The target is a YciI family protein from Burkholderiaceae, or possibly one domain of it. Its site combines helical surface with neighboring loops and strand, and the binder is an antibody Fv.

Target sequence: MEKKYFIFRGIDYAGSKWMREQLLPEHRIYVRKSGAVKMVHGGPLYDEAEEAIGSCLILEADSSADVGKWLSAEPFFHAGLFAITSVDCWGWTYGR

Starting antibody: VH: EVKLEESGGGLVQPGGSMKLSCAASGFTINNMIMDWVRQSPEKGLEWVAEISSKSLGYAIHYAESVKGRFTVSRDDSKSSVYLQMNSLRAEDTGIYYCSGLRGDYWGQGTLVTVSA VL: QVVLTQSPGIMSASPGEKVTITCSASSSLSYIYWFQQKPGTSPKLWIYSSSKLMSGVPARFRGSGSGTSYSLTISRMEAEDAATYYCQQNRQYPPTFGGGTKLEIK

Here is the predicted structure of the unmutated complex.
């Protein structure tokens, strides 16, 4: 079965930078683990003042259900850091 | 401006019931883990109950002192959390706060007095 | 459950004095939080990850400690620092608070 890609975008709650900083070490460990879902790219989103306000992850998985399960255990997501989230099925056509 | 506001407190006799509400304005609570915390002179701050988000399965936890008597719930379409309190006791007297994001967000509290 | 014991329960300090408030845990923790509460208001998250200041908290505040022993220090007491301070752990269910330390200005 051909591998699928998903784009996750999460925008933090206002005033939550402290929580992102507290959880960042656990987040880094989690997203580097091998498994049914693999993060192939990822990083924070920034505002104009270069403050982190969210996350964007490119995830390789068999299904959106697998992505949902993976996100539910991801430290930022699990803590409720994100006010707004989206997951889109994504076509990786360039930069592979 | 973001705000949590509790309501529904008041005077109630032992054994009675009361329902507290917590409404969010200026933001949505859909992805936020929400807690109830109470405060009294004798016990200080005491965690009461927690309800997680839809994406985390709405998992619920209670303090042992309220388990079986209190029910926490949420209605994300109204950006609201509720605490149904039954079989109230004098020791349940206190100011009840709703709180989110691991204690970053707090309402102003609502007073519950359980007295004969 | 993890019991947090704060000391002292109440204290007074003159402007400019160094203040130290302690929080002792019944079992080892990776982090604690400190909350500040003034009369008639809700608690405010003041210090997170044991030692890191929330935005807007004056630099005269310091948090320290690890394992079972933690402290909050004010290097030079100011009148606006008069409040009740609570430590909290949120690493194990149930989340628990210390009994609070009421800090008054002389």

The site includes a loop from Tyr13 to Ser16, helical residues Trp18, Met19, Glu21 and Gln22, and a second patch around Phe77, His78 and Ala79 that continues through Phe82 into a strand. Antibody residues carry the prefix H: for the heavy chain or L: for the light chain, and target residues have none. Numbering runs sequentially along each chain rather than following an antibody scheme. All structures and binding outcomes here are computational predictions, and none has been measured. Each mutant is built on and compared with the baseline, the best design so far.

The first swap is L:serine 49 to glycine, in CDR-L2, where both backbone and side chain hydrogen-bond to Gln22. The modelled interaction gets much weaker. Glycine keeps only the backbone bond, and H:Leu101 loses touch with Ser16. Removing the hydroxyl may contribute, as may the extra flexibility that glycine gives a loop.

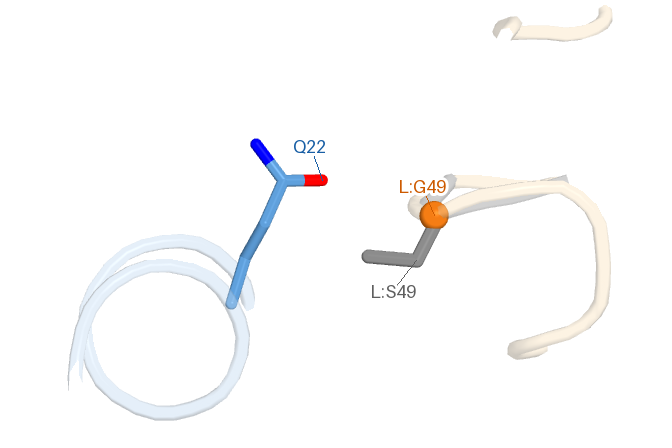
L:serine 49 to glycine beside Gln22, with the old side chain in gray, the new residue in orange and the target in blue. Only one of the repeated predictions is pictured each time, with dashes for its possible hydrogen bonds; the description keeps to bonds found in a majority of the models.

In CDR-H1, the next mutant changes H:methionine 32 to isoleucine, at a position that packs against Tyr13. This is predicted to destabilize the complex greatly. Isoleucine still meets Tyr13, although H:Leu101 again leaves Ser16. The contacts explain little, but a β-branched side chain may fit poorly where flexible methionine sits.

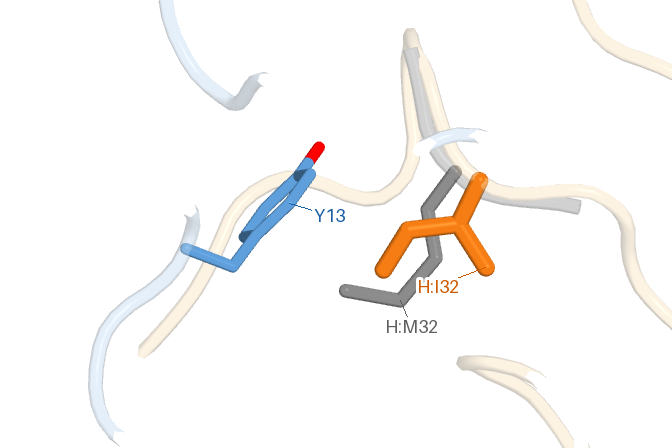
H:methionine 32 to isoleucine, next to Tyr13.

H:tyrosine 105 to aspartate alters a CDR-H3 residue that hydrogen-bonds to the backbone of Ala14. The swap is predicted to be very harmful. No reliable binding arrangement emerges, so new contacts cannot be assigned. Replacing a large ring with a short, charged group beside H:Asp104 could unsettle the loop.

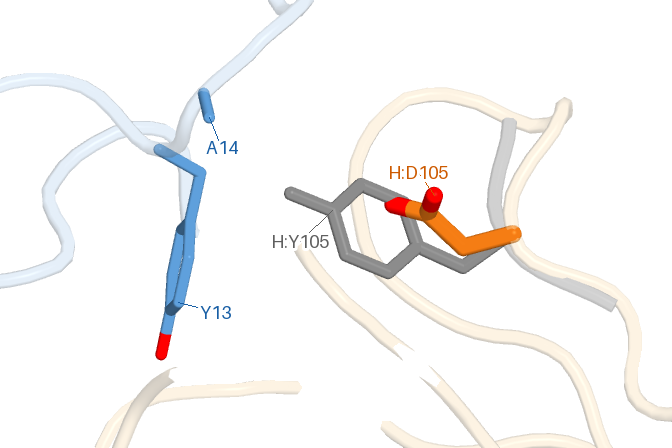
H:tyrosine 105 to aspartate, overlaid on the baseline pose near Tyr13 and Ala14.

The swap of L:tyrosine 33 to tryptophan enlarges a CDR-L1 residue that packs against Trp18 and Gln22 and hydrogen-bonds to the latter. The modelled interaction weakens. Tryptophan makes the same kinds of contact with the same partners, so no missing bond accounts for the result. The larger ring may crowd this part of the helix.

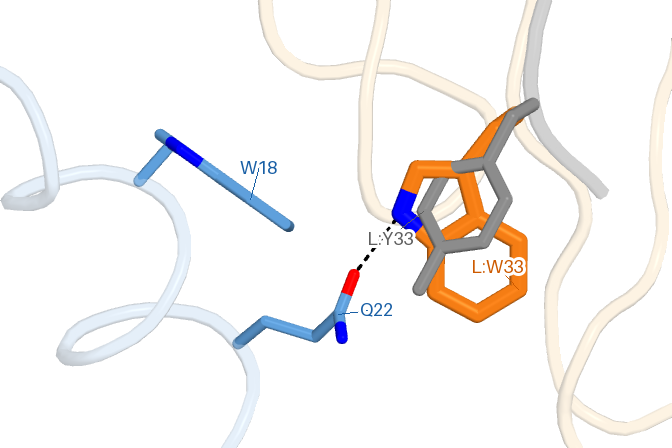
L:tyrosine 33 to tryptophan, with Trp18 and Gln22.

L:serine 49 to alanine returns to the CDR-L2 partner of Gln22, this time removing only the hydroxyl. It is predicted to be harmful, though less so than glycine. Alanine scarcely reaches Gln22, and the contact between H:Leu101 and Ser16 disappears. Both replacements suggest that a small polar side chain suits this setting, while glycine may pay an additional price in flexibility.

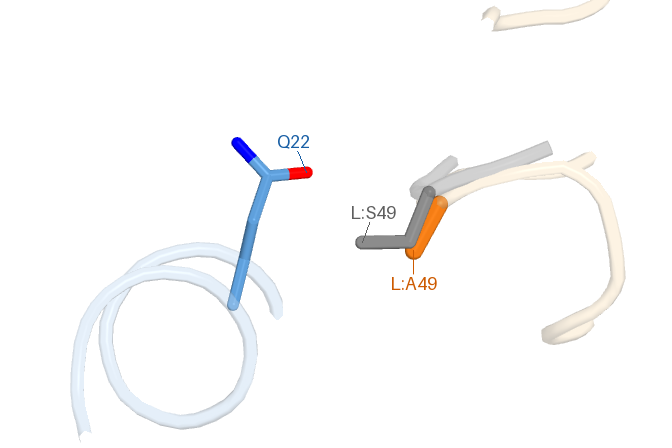
L:serine 49 to alanine, beside Gln22.

A double mutant combines H:leucine 56 to aspartate with H:tyrosine 105 to phenylalanine. The leucine, in CDR-H2, rests against Ser72, Phe77 and His78, while the tyrosine bonds to the Ala14 backbone. Together the swaps are predicted to destabilize the complex severely, and the antibody finds no dependable pose. Burying a charge against Phe77 would plausibly be costly, and phenylalanine lacks the tyrosine hydroxyl, but the two effects cannot be separated.

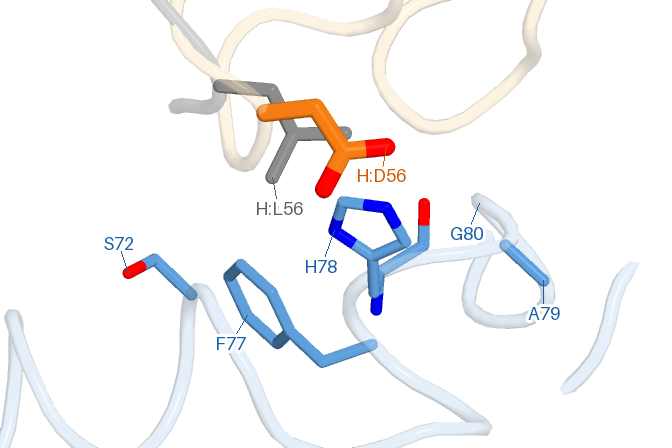
H:leucine 56 to aspartate, overlaid on the baseline pose near Ser72, Phe77, His78, Ala79 and Gly80.

Another pair is H:threonine 28 to aspartate and H:arginine 102 to leucine. The threonine, in CDR-H1, makes a backbone hydrogen bond to Tyr13, and the arginine, in CDR-H3, packs against Trp18 and Met19. The modelled interaction gets stronger, and this mutant becomes the baseline with both swaps. H:Asp28 only grazes Tyr13, while H:Leu102 keeps both of arginine's partners. Leucine may suit these greasy residues because it covers them without burying a charge, although neither swap is tested alone. The gain comes despite H:Leu101 leaving Ser16 and H:Tyr105 losing its bond to Ala14, so those losses need not explain the earlier setbacks.

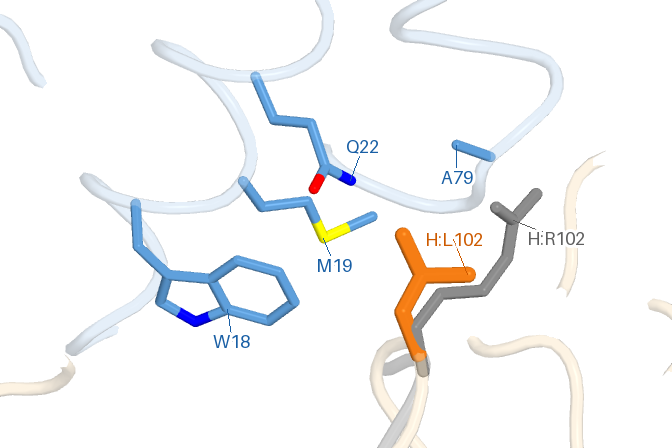
H:arginine 102 to leucine, among Trp18, Met19, Gln22 and Ala79.

Next, H:isoleucine 33 to valine accompanies L:tyrosine 31 to phenylalanine. The isoleucine, in CDR-H1, packs against Ala79, and in the current baseline the CDR-L1 tyrosine both packs against and hydrogen-bonds to Gln22. The pair is predicted to be harmless but brings no clear gain, so the baseline stays. Valine just brushes His78 and Ala79, and phenylalanine keeps the packing without the bond. Both trimmed groups seem dispensable, unless opposing effects cancel.

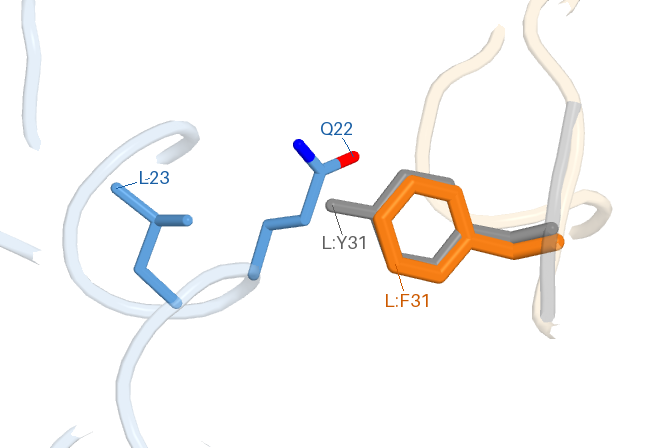
L:tyrosine 31 to phenylalanine, near Gln22 and Leu23.

L:tyrosine 48 to isoleucine changes a framework residue that lies against Trp18 and hydrogen-bonds to Glu21. The modelled interaction becomes far weaker, with no trustworthy arrangement of the complex. Tyrosine probably does two jobs here, offering a broad ring to the tryptophan and a hydroxyl to the carboxylate. Isoleucine supplies neither.

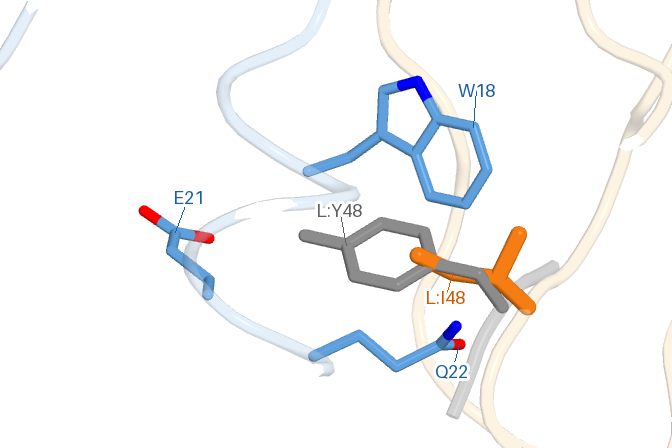
L:tyrosine 48 to isoleucine, with Trp18, Glu21 and Gln22.

H:leucine 102 to methionine revisits the CDR-H3 position covering Trp18 and Met19. Predicted binding is essentially unchanged, and leucine is retained. Methionine packs against the same residues, which suggests that a medium-sized nonpolar side chain matters more here than its exact shape.

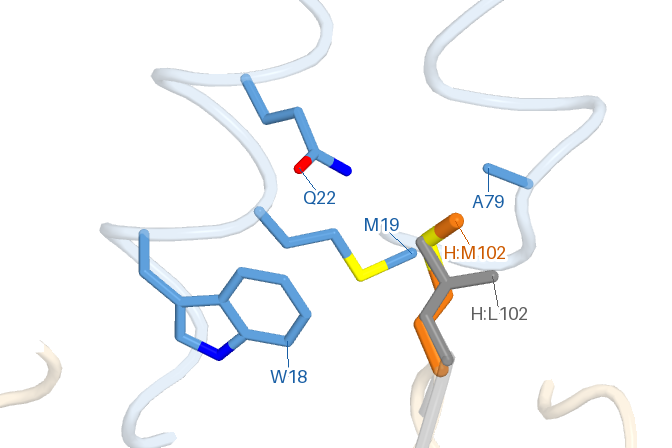
H:leucine 102 to methionine, among Trp18, Met19, Gln22 and Ala79.

The swap of H:asparagine 31 to aspartate affects a well-connected CDR-H1 residue. Asparagine packs against Tyr13, bonds to it through its own backbone, and hydrogen-bonds to the backbone of Phe82 and Ala83. The change is predicted to be strongly destabilizing. Aspartate keeps the backbone bond to Tyr13 and touches Ala83, but the bonds to Phe82 and Ala83 vanish. Elsewhere, L:Lys52 meets Glu21 and L:Ser49 loses its side-chain bond to Gln22. The likely reason is that an amide can donate hydrogen bonds to backbone carbonyls, whereas a carboxylate of nearly the same shape cannot.

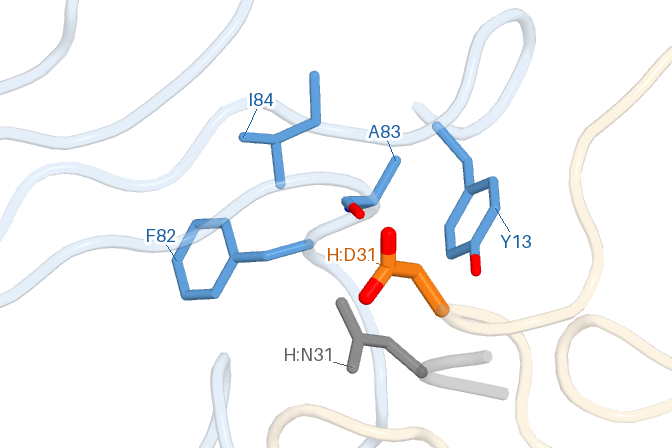
H:asparagine 31 to aspartate, with Tyr13, Phe82, Ala83 and Ile84.

In CDR-H2, H:serine 55 to leucine replaces a small polar residue lying against Phe77. The swap is predicted to stabilize the complex and joins the baseline. Leucine has the same partner, but its larger nonpolar surface probably covers the ring better, alongside H:Leu56.

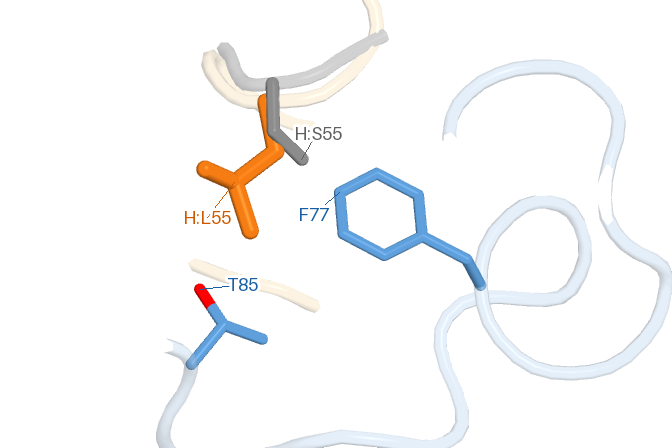
H:serine 55 to leucine, near Phe77 and Thr85.

The following mutant pairs H:asparagine 31 to threonine with H:leucine 55 to histidine. The asparagine links Tyr13 to the backbone of Phe82 and Ala83, and the leucine covers Phe77. The combination is predicted to be harmful. Threonine hydrogen-bonds to Tyr13 and the Phe82 backbone but misses Ala83, while histidine still packs against Phe77. Either the reduced backbone bonding or a more polar neighbor for the ring could be responsible.

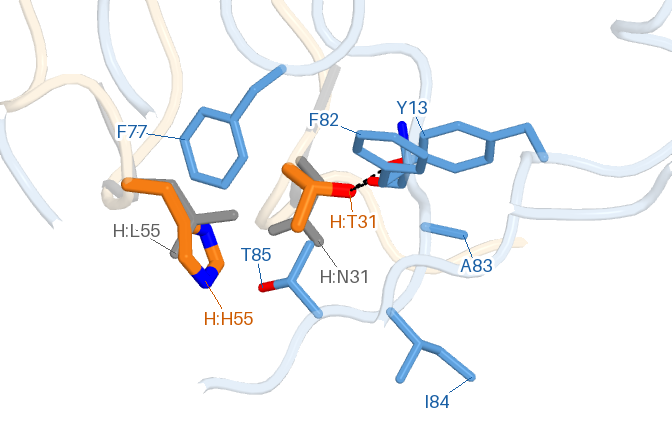
H:asparagine 31 to threonine and H:leucine 55 to histidine, with Tyr13, Phe77, Phe82, Ala83, Ile84 and Thr85.

H:serine 53 to phenylalanine places a ring at a CDR-H2 position with no consistent target contact. The modelled interaction gets much weaker. Phenylalanine reaches Phe77 and Gly80, and H:Tyr105 regains its bond to Ala14, but H:Leu101 leaves Tyr13 and H:Asp104 loses its hydrogen bond to Trp18. The ring may act as a wedge, making local contacts while shifting CDR-H3 away from more valuable ones.

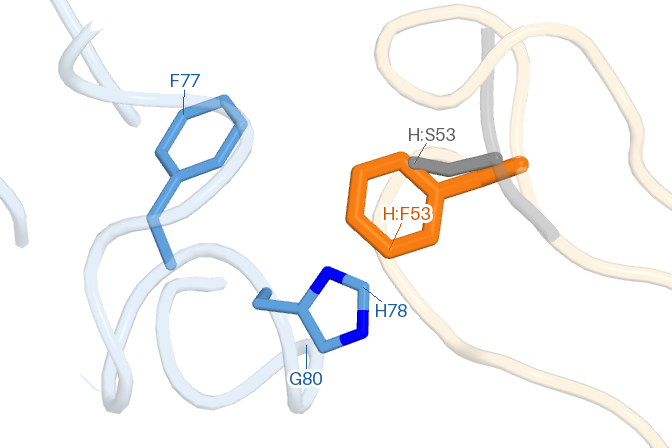
H:serine 53 to phenylalanine, near Phe77, His78 and Gly80.

L:tyrosine 33 to isoleucine shrinks the CDR-L1 residue that contacts Trp18 and hydrogen-bonds to Gln22. This is predicted to be helpful, and the mutant becomes the baseline. Isoleucine packs only against Gln22, while H:Leu102 leaves Trp18 and L:Ser49 loses its side-chain bond to Gln22. The contacts alone do not explain the gain. Since tryptophan is predicted to be harmful here, a smaller side chain may let the helix settle more comfortably. The serine's side-chain bond also appears dispensable in this new setting.

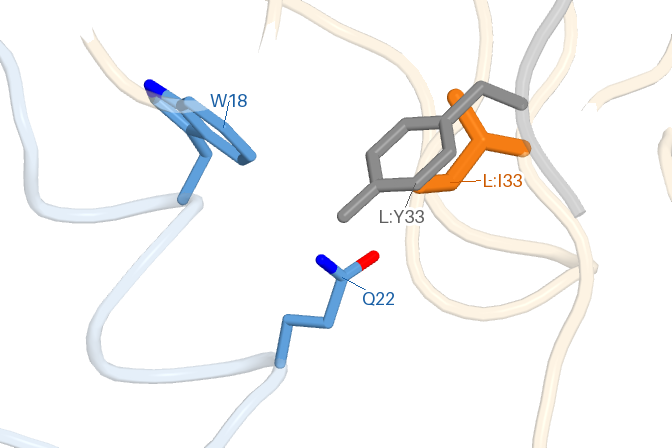
L:tyrosine 33 to isoleucine, with Trp18 and Gln22.

This mutant is the best design overall, carrying H:Asp28, H:Leu55, H:Leu102 and L:Ile33. It is predicted to bind far better than the starting antibody, and its interface is modelled with confidence. In that model, H:Asp28 and H:Met32 make backbone hydrogen bonds to Tyr13, and L:Arg91 forms a salt bridge with Glu26.

Final antibody: VH: EVKLEESGGGLVQPGGSMKLSCAASGFDINNMIMDWVRQSPEKGLEWVAEISSKLLGYAIHYAESVKGRFTVSRDDSKSSVYLQMNSLRAEDTGIYYCSGLLGDYWGQGTLVTVSA VL: QVVLTQSPGIMSASPGEKVTITCSASSSLSYIIWFQQKPGTSPKLWIYSSSKLMSGVPARFRGSGSGTSYSLTISRMEAEDAATYYCQQNRQYPPTFGGGTKLEIK

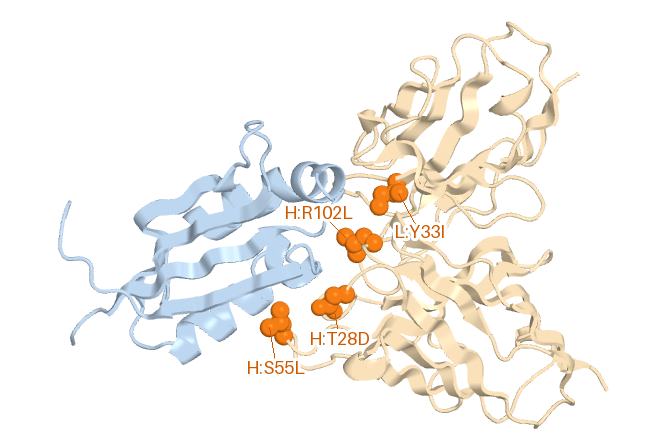
The whole final complex, with the target in pale blue, the antibody in pale orange and the side chains that differ from the start as orange spheres.

For this target, the predictions favor nonpolar cover on exposed hydrophobic residues, combined with well-placed hydrogen bonds. Around Tyr13 and the Phe82–Ala83 backbone, they favor the neutral amide of H:Asn31 and the unbranched H:Met32. Phe77 is best served by leucines at H:55 and H:56, and the Met19 region by leucine or methionine at H:102. Trp18 and Glu21 appear to need the ring and hydroxyl of L:Tyr48, with H:Asp104 also bonding to Trp18. Beside Gln22, serine is preferred at L:49 and a compact hydrophobic residue at L:33. Tyrosine remains the safer choice at H:105, even without its bond to Ala14.

The predictions argue against aspartate at H:31 or H:105 and, less certainly, at H:56, and against bulky rings at H:53 or L:33. They also favor overall fit over the mere addition of contacts, since a mutant can touch more of the target locally and still be predicted to bind less well.